# Designing an antibody against a Chitinophaga PAS fold-containing protein

The target, a PAS fold-containing protein from Chitinophaga: MDSKELFINGGETGQMMHIYQWKNNIIGTPDTWPPHLRTCVRIMLTSVQPMFIWWGEQFIHLYNDAFIPFAGKGHPAIMGRPAAEIWPDEWGRLSPVATAAVVENAGSFIKSSYFLLKKEEDTEELSYAFSYSPIIGPDNIVDGLLCVYNNYLNPIMGHRETLEVPVVENPEDVDLSTRLGK

The starting antibody Fv, with heavy and light chains each numbered sequentially: VH: EVQLVESGGGLVQPGGSLRLSCAASGFTFSDYNFNWVRQAPGKGLEWVSYINDNGNRIYYADSVKGRFTISRDNAKNSLYLQMNSLRAEDTAVYYCAREPEYAFGVPNPDDRSYWGQGTLVTVSS VL: DIVMTQSPLSLPVTPGEPASISCRSSQSLRIFKSYNKLDWYLQKPGQSPQLLIYLGSNRASGVPDRFSGSGSGTDFTLKISRVEAEDVGVYYCMQSINGGTFGQGTRLEIK

Folding the sequences together gives this model.
């Protein structure tokens, strides 16, 4: 996919990524990006749902227009930056969850994980749940996370800080009747 | 000082039950994942079960699936292993072990791993 | 299930000499291109196990720099550059990508 075709019709964030000075970025220029990153970027940029990508070990942050309200005043400066630099006060809480998603989904079972992201500009303790999916390359190595806003958790939870997350036992041996029996 | 103290071991007949506890102190218990690991007399280490920090990720060794249940109570800083339908081959010293916390993008991860002293479970008639 | 195979199972070493322990997994343990979910533990006589190496090659805090881990994918090596008397014990590799599995252990002895 040509670099121009990668970002076309991607809104404000697509245009930003098109003109971004990628030669100075650790993830390199778009013509060097692997196919699985390019595909995920295209999906993200054309989605109406808030989405972001955390790419590589530094979790380089790429996002779409629908995510801009979550970025707040950090937009547009946070595009292409490591997640630890974007949310320095929250990264101690976010990093273990993101790391676990990479580690747990590198095995034989792949599933989305959830974490809560507080909006920095709000004085209320609002939490936003993003599910994220591993982006796996052709060598079966997880190279990043594709993250999507999960509205299901936000309306149900209201202003609660707690997150109800399904318990997953060994995937081959999960028996829902046993779990429901207590 | 980080401490993990196992308790609840003892002698039990085959088919019996025991509940092991691991009391944690000296760190924020809710930040860490845990394993139960056992060692039969004169034998090597055998991983038994894993539970993550909020309890929504749980794994069991095939040898204990359906018989053992791991749980945690973050308010009491305690890890548990409920062992049912015990067999002679379950005879071992049982350790609770705090998994090291490694997180990508963090300059100084907590890379220390702590194990308790173990509690002996003997299953015999 | 991931099978972990250690070699050798018994390792007599003269003090001051190097030692090397091999660990092979039945499946790749790689996460990101730089890391592997493979840990090394030492159980000294009469003691609980202690972590030496995590994520394939990272030395845990307080572990002497004579210990090093290397390898990737399915093949891993623990090296001790100069064996000391306090290094006696049983060494285990462990995968933690899908639950957990220990290798059989390698007993290091001073001859």
């Amino acid at each position: 996919m040509d670099s121009k075709e990668l970002f076309i019709n991607g809104g404000e964030t697509g245009q930003m990524m098109h003109i971004y000075q990628w030669k100075n970025n650790i993830i390199g220029t778009p013509d060097t990006w692997p196919p699985h990153l390019r595909t995920c970027v295209r999906i993200m940029l054309t989605s109406v749902q808030p989405m972001f990508i955390w790419w590589g070990e530094q979790f380089i942050h790429l996002y779409n227009d629908a995510f801009i309200p979550f970025a707040g005043k950090g937009h547009p400066a946070i595009m292409g930056r490591p997640a630890a630099e974007i949310w320095p006060d929250e990264w101690g809480r976010l990093s273990p969850v993101a790391t676990a998603a990479v580690v747990e989904n590198a095995g034989s079972f792949i599933k989305s994980s959830y974490f809560l992201l507080k909006k920095e500009e709000d004085t209320e303790e609002l939490s936003y749940a993003f599910s994220y999916s591993p982006i796996i390359g052709p060598d079966n190595i997880v190279d990043g996370l594709l993250c999507v806003y999960n509205n299901y958790l936000n309306p149900i939870m209201g202003h609660r800080e707690t997150l109800e997350v399904p318990v997953v036992e060994n995937p081959e041996d999960v028996d829902l009747s046993t779990r429901l029996g207590k | 000082e980080v401490q993990l103290v196992e308790s609840g071991g003892g002698l039990v007949q085959p088919g019996g039950s025991l509940r092991l506890s691991c009391a944690a102190s000296g760190f924020t218990f809710s930040d860490y994942n845990f394993n139960w690991v056992r060692q039969a007399p004169g034998k090597g280490l055998e991983w038994v079960s894993y539970i993550n920090d909020n309890g929504n990720r749980i794994y069991y060794a095939d040898s204990v699936k359906g018989r053992f249940t791991i749980s945690r109570d973050n308010a009491k800083n305690s890890l548990y292993l409920q062992m049912n339908s015990l067999r002679a081959e379950d005879t071992a010293v049982y350790y609770c072990a705090r998994e090291p916390e490694y997180a990508f993008g963090v300059p100084n991860p907590d890379d220390r791993s702590y194990w308790g002293q173990g509690t002996l479970v003997t299953v015999s008639s | 299930d991931i099978v972990m195979t250690q070699s050798p199972l018994s390792l007599p070493v003269t003090p001051g000499e190097p030692a090397s322990i091999s660990c092979r997994s039945s499946q790749s343990l790689r996460i990101f291109k730089s890391y592997n979910k493979l840990d090394w533990y030492l159980q000294k006589p009469g003691q609980s196990p202690q972590l030496l190496i995590y994520l394939g090659s990272n030395r845990a805090s307080g572990v002497p720099d004579r210990f090093s881990g290397s390898g990737s994918g399915t093949d891993f090596t623990l090296k001790i550059s100069r064996v000391e008397a306090e290094d006696v014990g049983v060494y285990y590799c462990m995968q933690s990508i899908n639950g957990g599995t220990f290798g059989q252990g390698t007993r290091l002895e001073i001859k």

All structures and binding outcomes here are computed predictions, with no measurements behind them.

1. What is the expected outcome of arginine in place of heavy Glu101, in CDR-H3? Its original contacts are unknown, since the starting design cannot be placed reliably on the target. Probably much improved binding, and this mutant becomes the best design so far. Arg101 rests against target Pro96. Reversing the charge may suit a target rich in acidic residues, though no salt bridge from Arg101 appears.

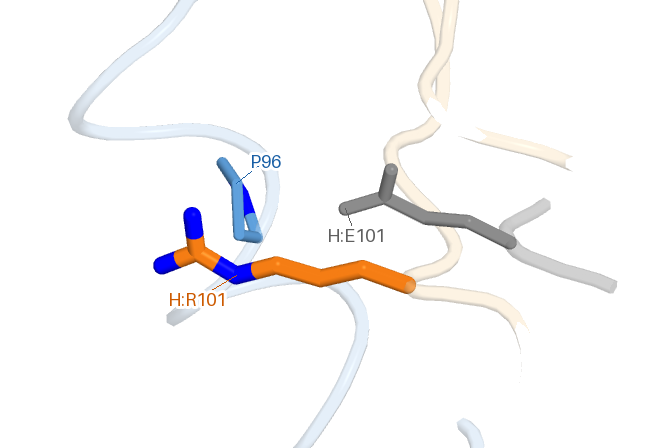
Heavy Glu101 to arginine beside target Pro96, with the old side chain gray, the new one orange and the target blue. In every panel, a dashed line is a polar contact in that particular model; a bond that most other predictions lack is treated as absent in the text.

2. Heavy Asn56, in CDR-H2, touches target Val165 and pairs backbones with target Val168, while heavy Ala103, in CDR-H3, lies against target Ser95 and Pro96. Is a mutant with tryptophan in place of Asn56 and tyrosine in place of Ala103 better, worse or tied? Far worse, by prediction. No reliable binding arrangement emerges. Added bulk may be responsible, but the two effects cannot be separated here.

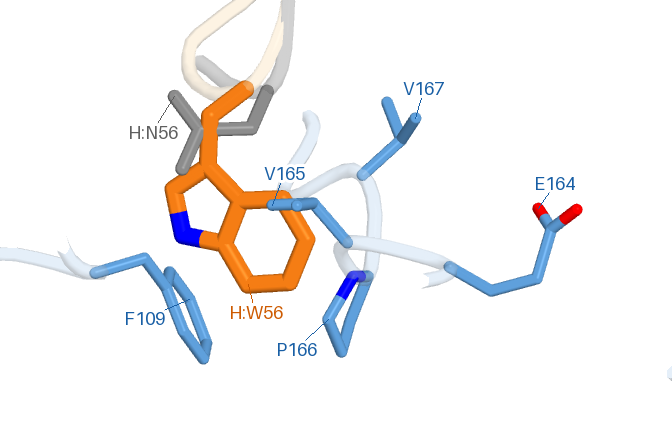
Heavy Asn56 to tryptophan, overlaid on the earlier design's pose near target Val165, Pro166 and Val167.

3. What's the likely effect of aspartate in place of heavy Ser30 (CDR-H1) and asparagine in place of heavy Asp53 (CDR-H2), neither of which consistently touches the target? Likely a gain in binding, and both are kept. The new residues make no lasting contact either, but heavy Phe104 now reaches target Val103. The benefit seems indirect and cannot be assigned to either substitution.

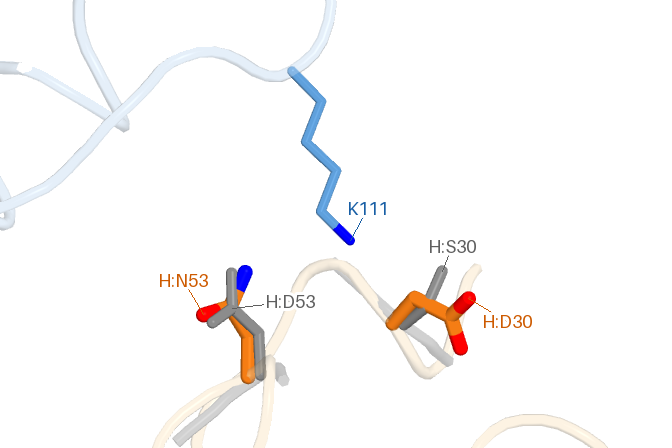
Heavy Ser30 to aspartate and Asp53 to asparagine, with target Lys111.

4. Light Phe32, in CDR-L1, nestles among target Gly56, Glu57, Phe59, Val102, Val142 and Asp143. What should we expect from leucine in its place? Probably much diminished binding. Leucine misses Gly56 and Phe59, and heavy Phe104 slips away from target Val103. Its branched shape may fit poorly, though the contacts alone hardly explain so large a drop.

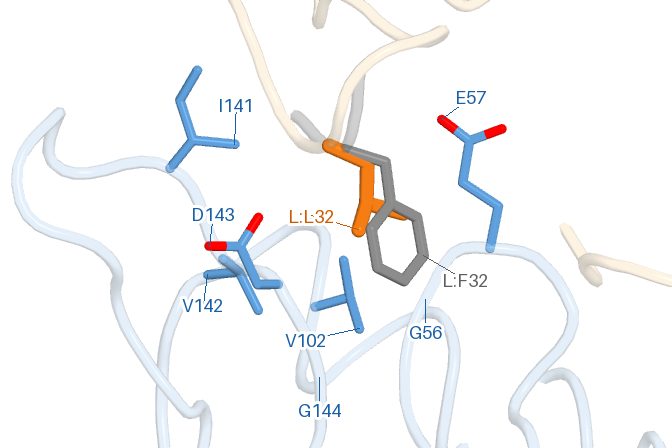
Light Phe32 to leucine among target Gly56, Glu57, Val102, Val142 and Asp143.

5. Heavy Ile58, in CDR-H2, lies against target Val167 and Glu169 and forms backbone hydrogen bonds with target Val168 and Asn170. How does phenylalanine in its place compare? A predicted tie, so isoleucine stays. The antibody shifts, Phe58 makes no lasting contact, heavy Asn56 loses its backbone bond, and heavy Tyr59 leaves target Asn170 and Pro171. This target loop may contribute less than its contacts suggest.

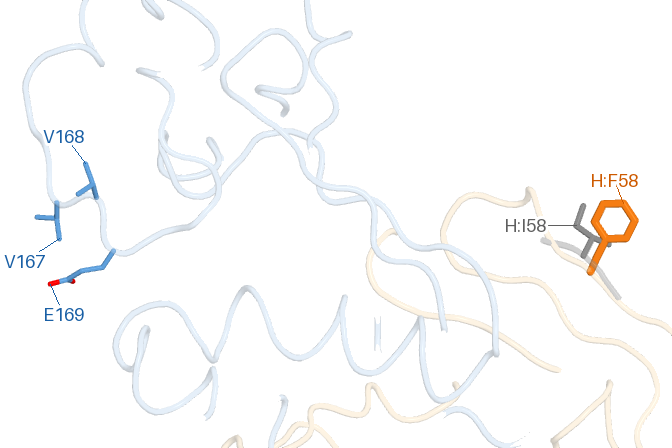
Heavy Ile58 to phenylalanine beside target Val167, Val168 and Glu169.

6. What's the likely effect of isoleucine in place of heavy Phe104? This CDR-H3 residue presses against target Phe59, Thr99, Val102 and Val103, and its backbone hydrogen-bonds to target Trp91, Ser95 and Thr99. Likely no real change in binding, so phenylalanine remains. Isoleucine loses the valines but keeps the rest, while light Ile31 gains a backbone bond with target Val142. The preserved hydrogen bonds may matter more than the ring.

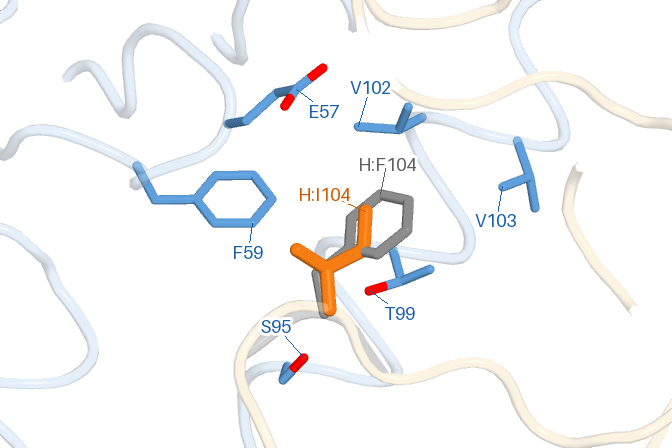
Heavy Phe104 to isoleucine among target Phe59, Ser95, Thr99, Val102 and Val103.

7. What is the expected outcome of tyrosine alone in place of heavy Ala103, which touches target Ser95 and Pro96? Probably diminished binding. Tyrosine lies against target Trp91, Gly92 and Ser95, and new contacts form elsewhere. However, heavy Phe104 loses its backbone bonds to Trp91 and Ser95, and heavy Tyr50 its hydrogen bond to target Glu104. The ring seems to push CDR-H3 out of position against the helix.

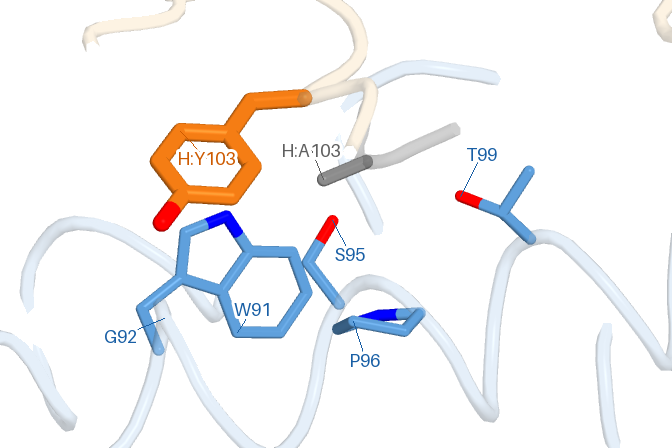
Heavy Ala103 to tyrosine beside target Trp91, Gly92, Ser95 and Pro96.

8. Heavy Gly105, in CDR-H3, only grazes target Ala84 and Trp91. Is asparagine in its place better, worse or tied? Better, by prediction, making this the best design so far. Asn105 settles against Trp91 and hydrogen-bonds to it through the backbone. The side chain probably fills space that glycine leaves empty, and may also steady the loop.

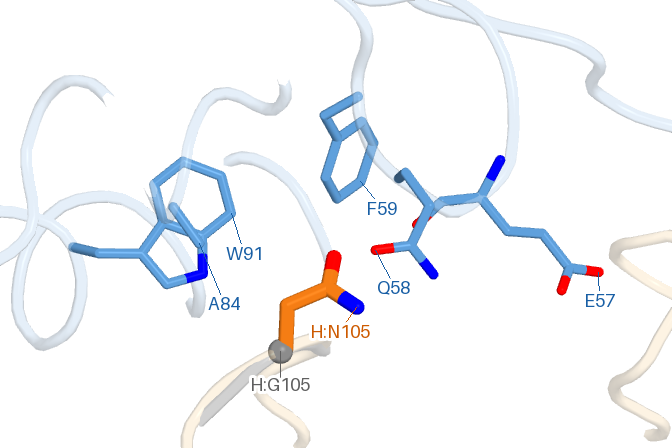
Heavy Gly105 to asparagine near target Glu57, Ala84 and Trp91.

9. What's the likely effect of tyrosine in place of heavy Asn56, which touches target Val165 and pairs backbones with target Val168? Likely no real change in binding, and asparagine stays. Tyr56 has no lasting contact, heavy Ile58 lets go of target Val167, Val168 and Glu169, and heavy Asn33 gains a hydrogen bond to target Glu104. Again, part of the CDR-H2 contact appears dispensable.

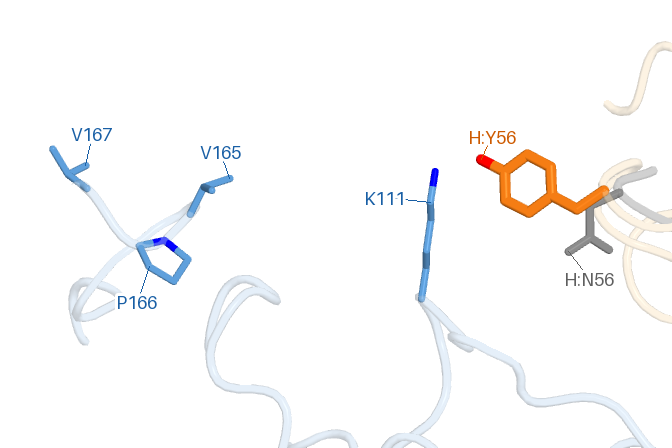
Heavy Asn56 to tyrosine near target Val165, Pro166 and Val167.

10. Light Asn98, in CDR-L3, touches target Glu172. What should we expect from lysine in its place? Probably unchanged binding, so the substitution is dropped. Lysine forms no lasting contact despite the opposite charge nearby, perhaps because water competes well for both flexible side chains.

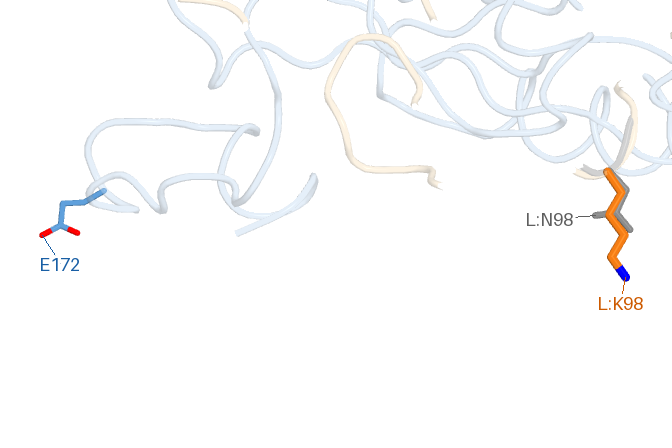
Light Asn98 to lysine near target Glu172.

11. Light Ser34, in CDR-L1, hydrogen-bonds to target Glu57 through both backbone and side chain. How does tyrosine in its place compare? It is predicted to bind worse. The backbone bond survives, but the side chain now merely leans on Glu57. Serine's short reach probably positions a hydroxyl for the carboxylate in a way tyrosine cannot.

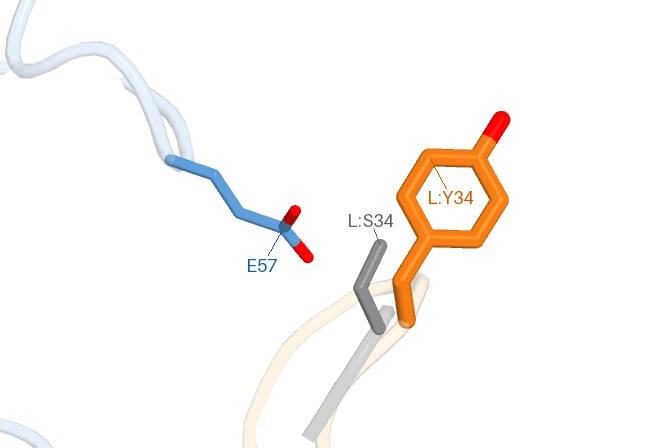
Light Ser34 to tyrosine beside target Glu57.

12. What's the likely effect of aspartate in place of heavy Ala103, which now touches target Pro96? Likely a large loss in binding. Aspartate still meets Pro96, but heavy Asn105 no longer rests on target Trp91. A carboxylate is probably costly against a nonpolar proline. Together with the tyrosine mutant, this suggests a site for something small and uncharged.

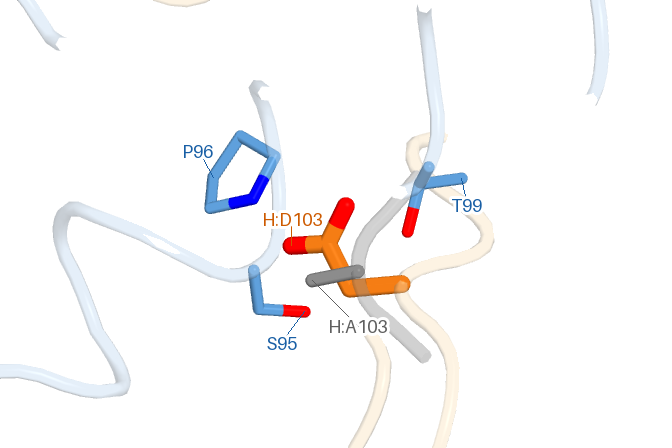
Heavy Ala103 to aspartate beside target Ser95, Pro96 and Thr99.

13. What is the expected outcome of alanine in place of heavy Ser113, a CDR-H3 residue with no consistent target contact? Probably unchanged binding, and serine stays. Alanine does not engage the target either, so the hydroxyl seems to matter little.

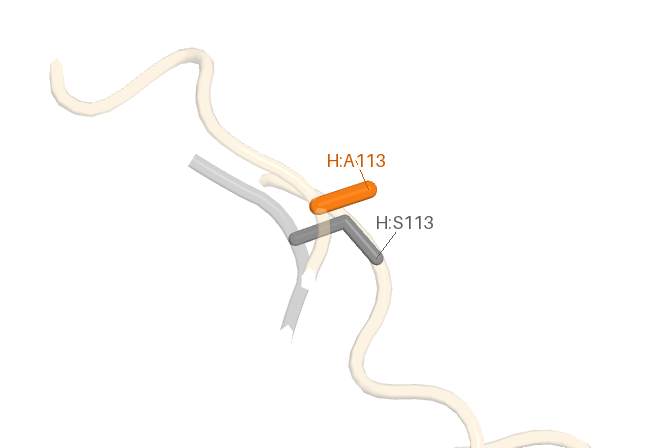
Heavy Ser113 to alanine, with no target residue close enough to show.

14. In CDR-L1, light Arg30 touches target Ile141, and light Phe32 sits among target Gly56, Glu57, Phe59, Val102, Val142 and Asp143. Is a mutant with glutamine in place of Arg30 and methionine in place of Phe32 better, worse or tied? Better, by prediction, and both are kept. Glutamine still touches Ile141, methionine retains Glu57, Val102 and Val142, and light Ile31 gains a backbone bond with Val142. Methionine misses Gly56 and Phe59 just as leucine does, so those contacts seem inessential. Its flexibility may let the loop settle, but neither substitution can be credited alone.

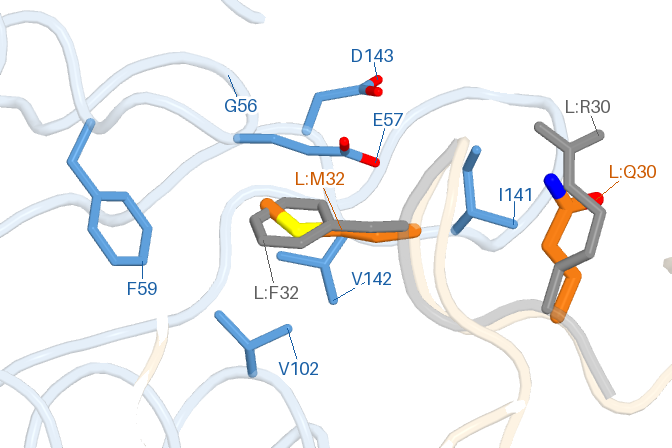
Light Arg30 to glutamine and Phe32 to methionine near target Glu57, Val102, Ile141 and Val142.

The best design overall carries heavy Asp30, Asn53, Arg101 and Asn105 with light Gln30 and Met32. It has a confidently modelled interface and is predicted to bind far better than the start.

Its sequence: VH: EVQLVESGGGLVQPGGSLRLSCAASGFTFDDYNFNWVRQAPGKGLEWVSYINNNGNRIYYADSVKGRFTISRDNAKNSLYLQMNSLRAEDTAVYYCAREPRYAFNVPNPDDRSYWGQGTLVTVSS VL: DIVMTQSPLSLPVTPGEPASISCRSSQSLQIMKSYNKLDWYLQKPGQSPQLLIYLGSNRASGVPDRFSGSGSGTDFTLKISRVEAEDVGVYYCMQSINGGTFGQGTRLEIK

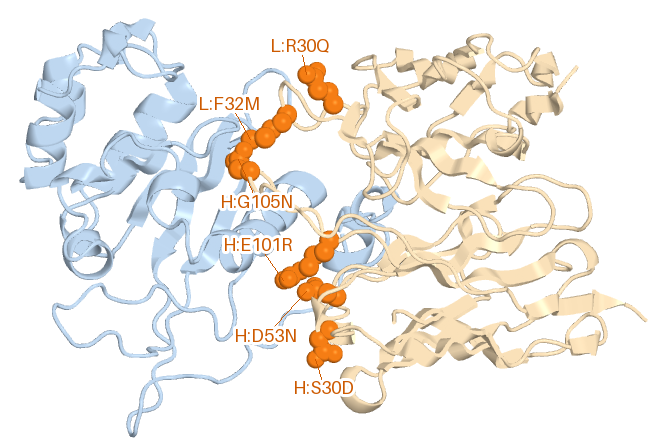
The final complex, with the target pale blue, the antibody pale orange and the changed side chains as orange spheres.

What does this target want from a binder? The predictions favor CDR-H3 lying closely along the helical surface from target Trp91 to Val103. That means arginine over glutamate at heavy 101, a small uncharged residue at 103, and asparagine over glycine at 105. Heavy 104 accepts phenylalanine or isoleucine, with its backbone bonded to target Trp91, Ser95 and Thr99.

In CDR-L1, they favor serine at light 34 for target Glu57, and either phenylalanine or, better, methionine at light 32 when paired with glutamine at 30. Heavy Asn56 and Ile58 pair with the target's Val168 to Asn170 backbone, but loosening that pairing costs little in the models.

The predictions argue against bulk or negative charge at heavy 103, leucine at light 32 and tyrosine at light 34.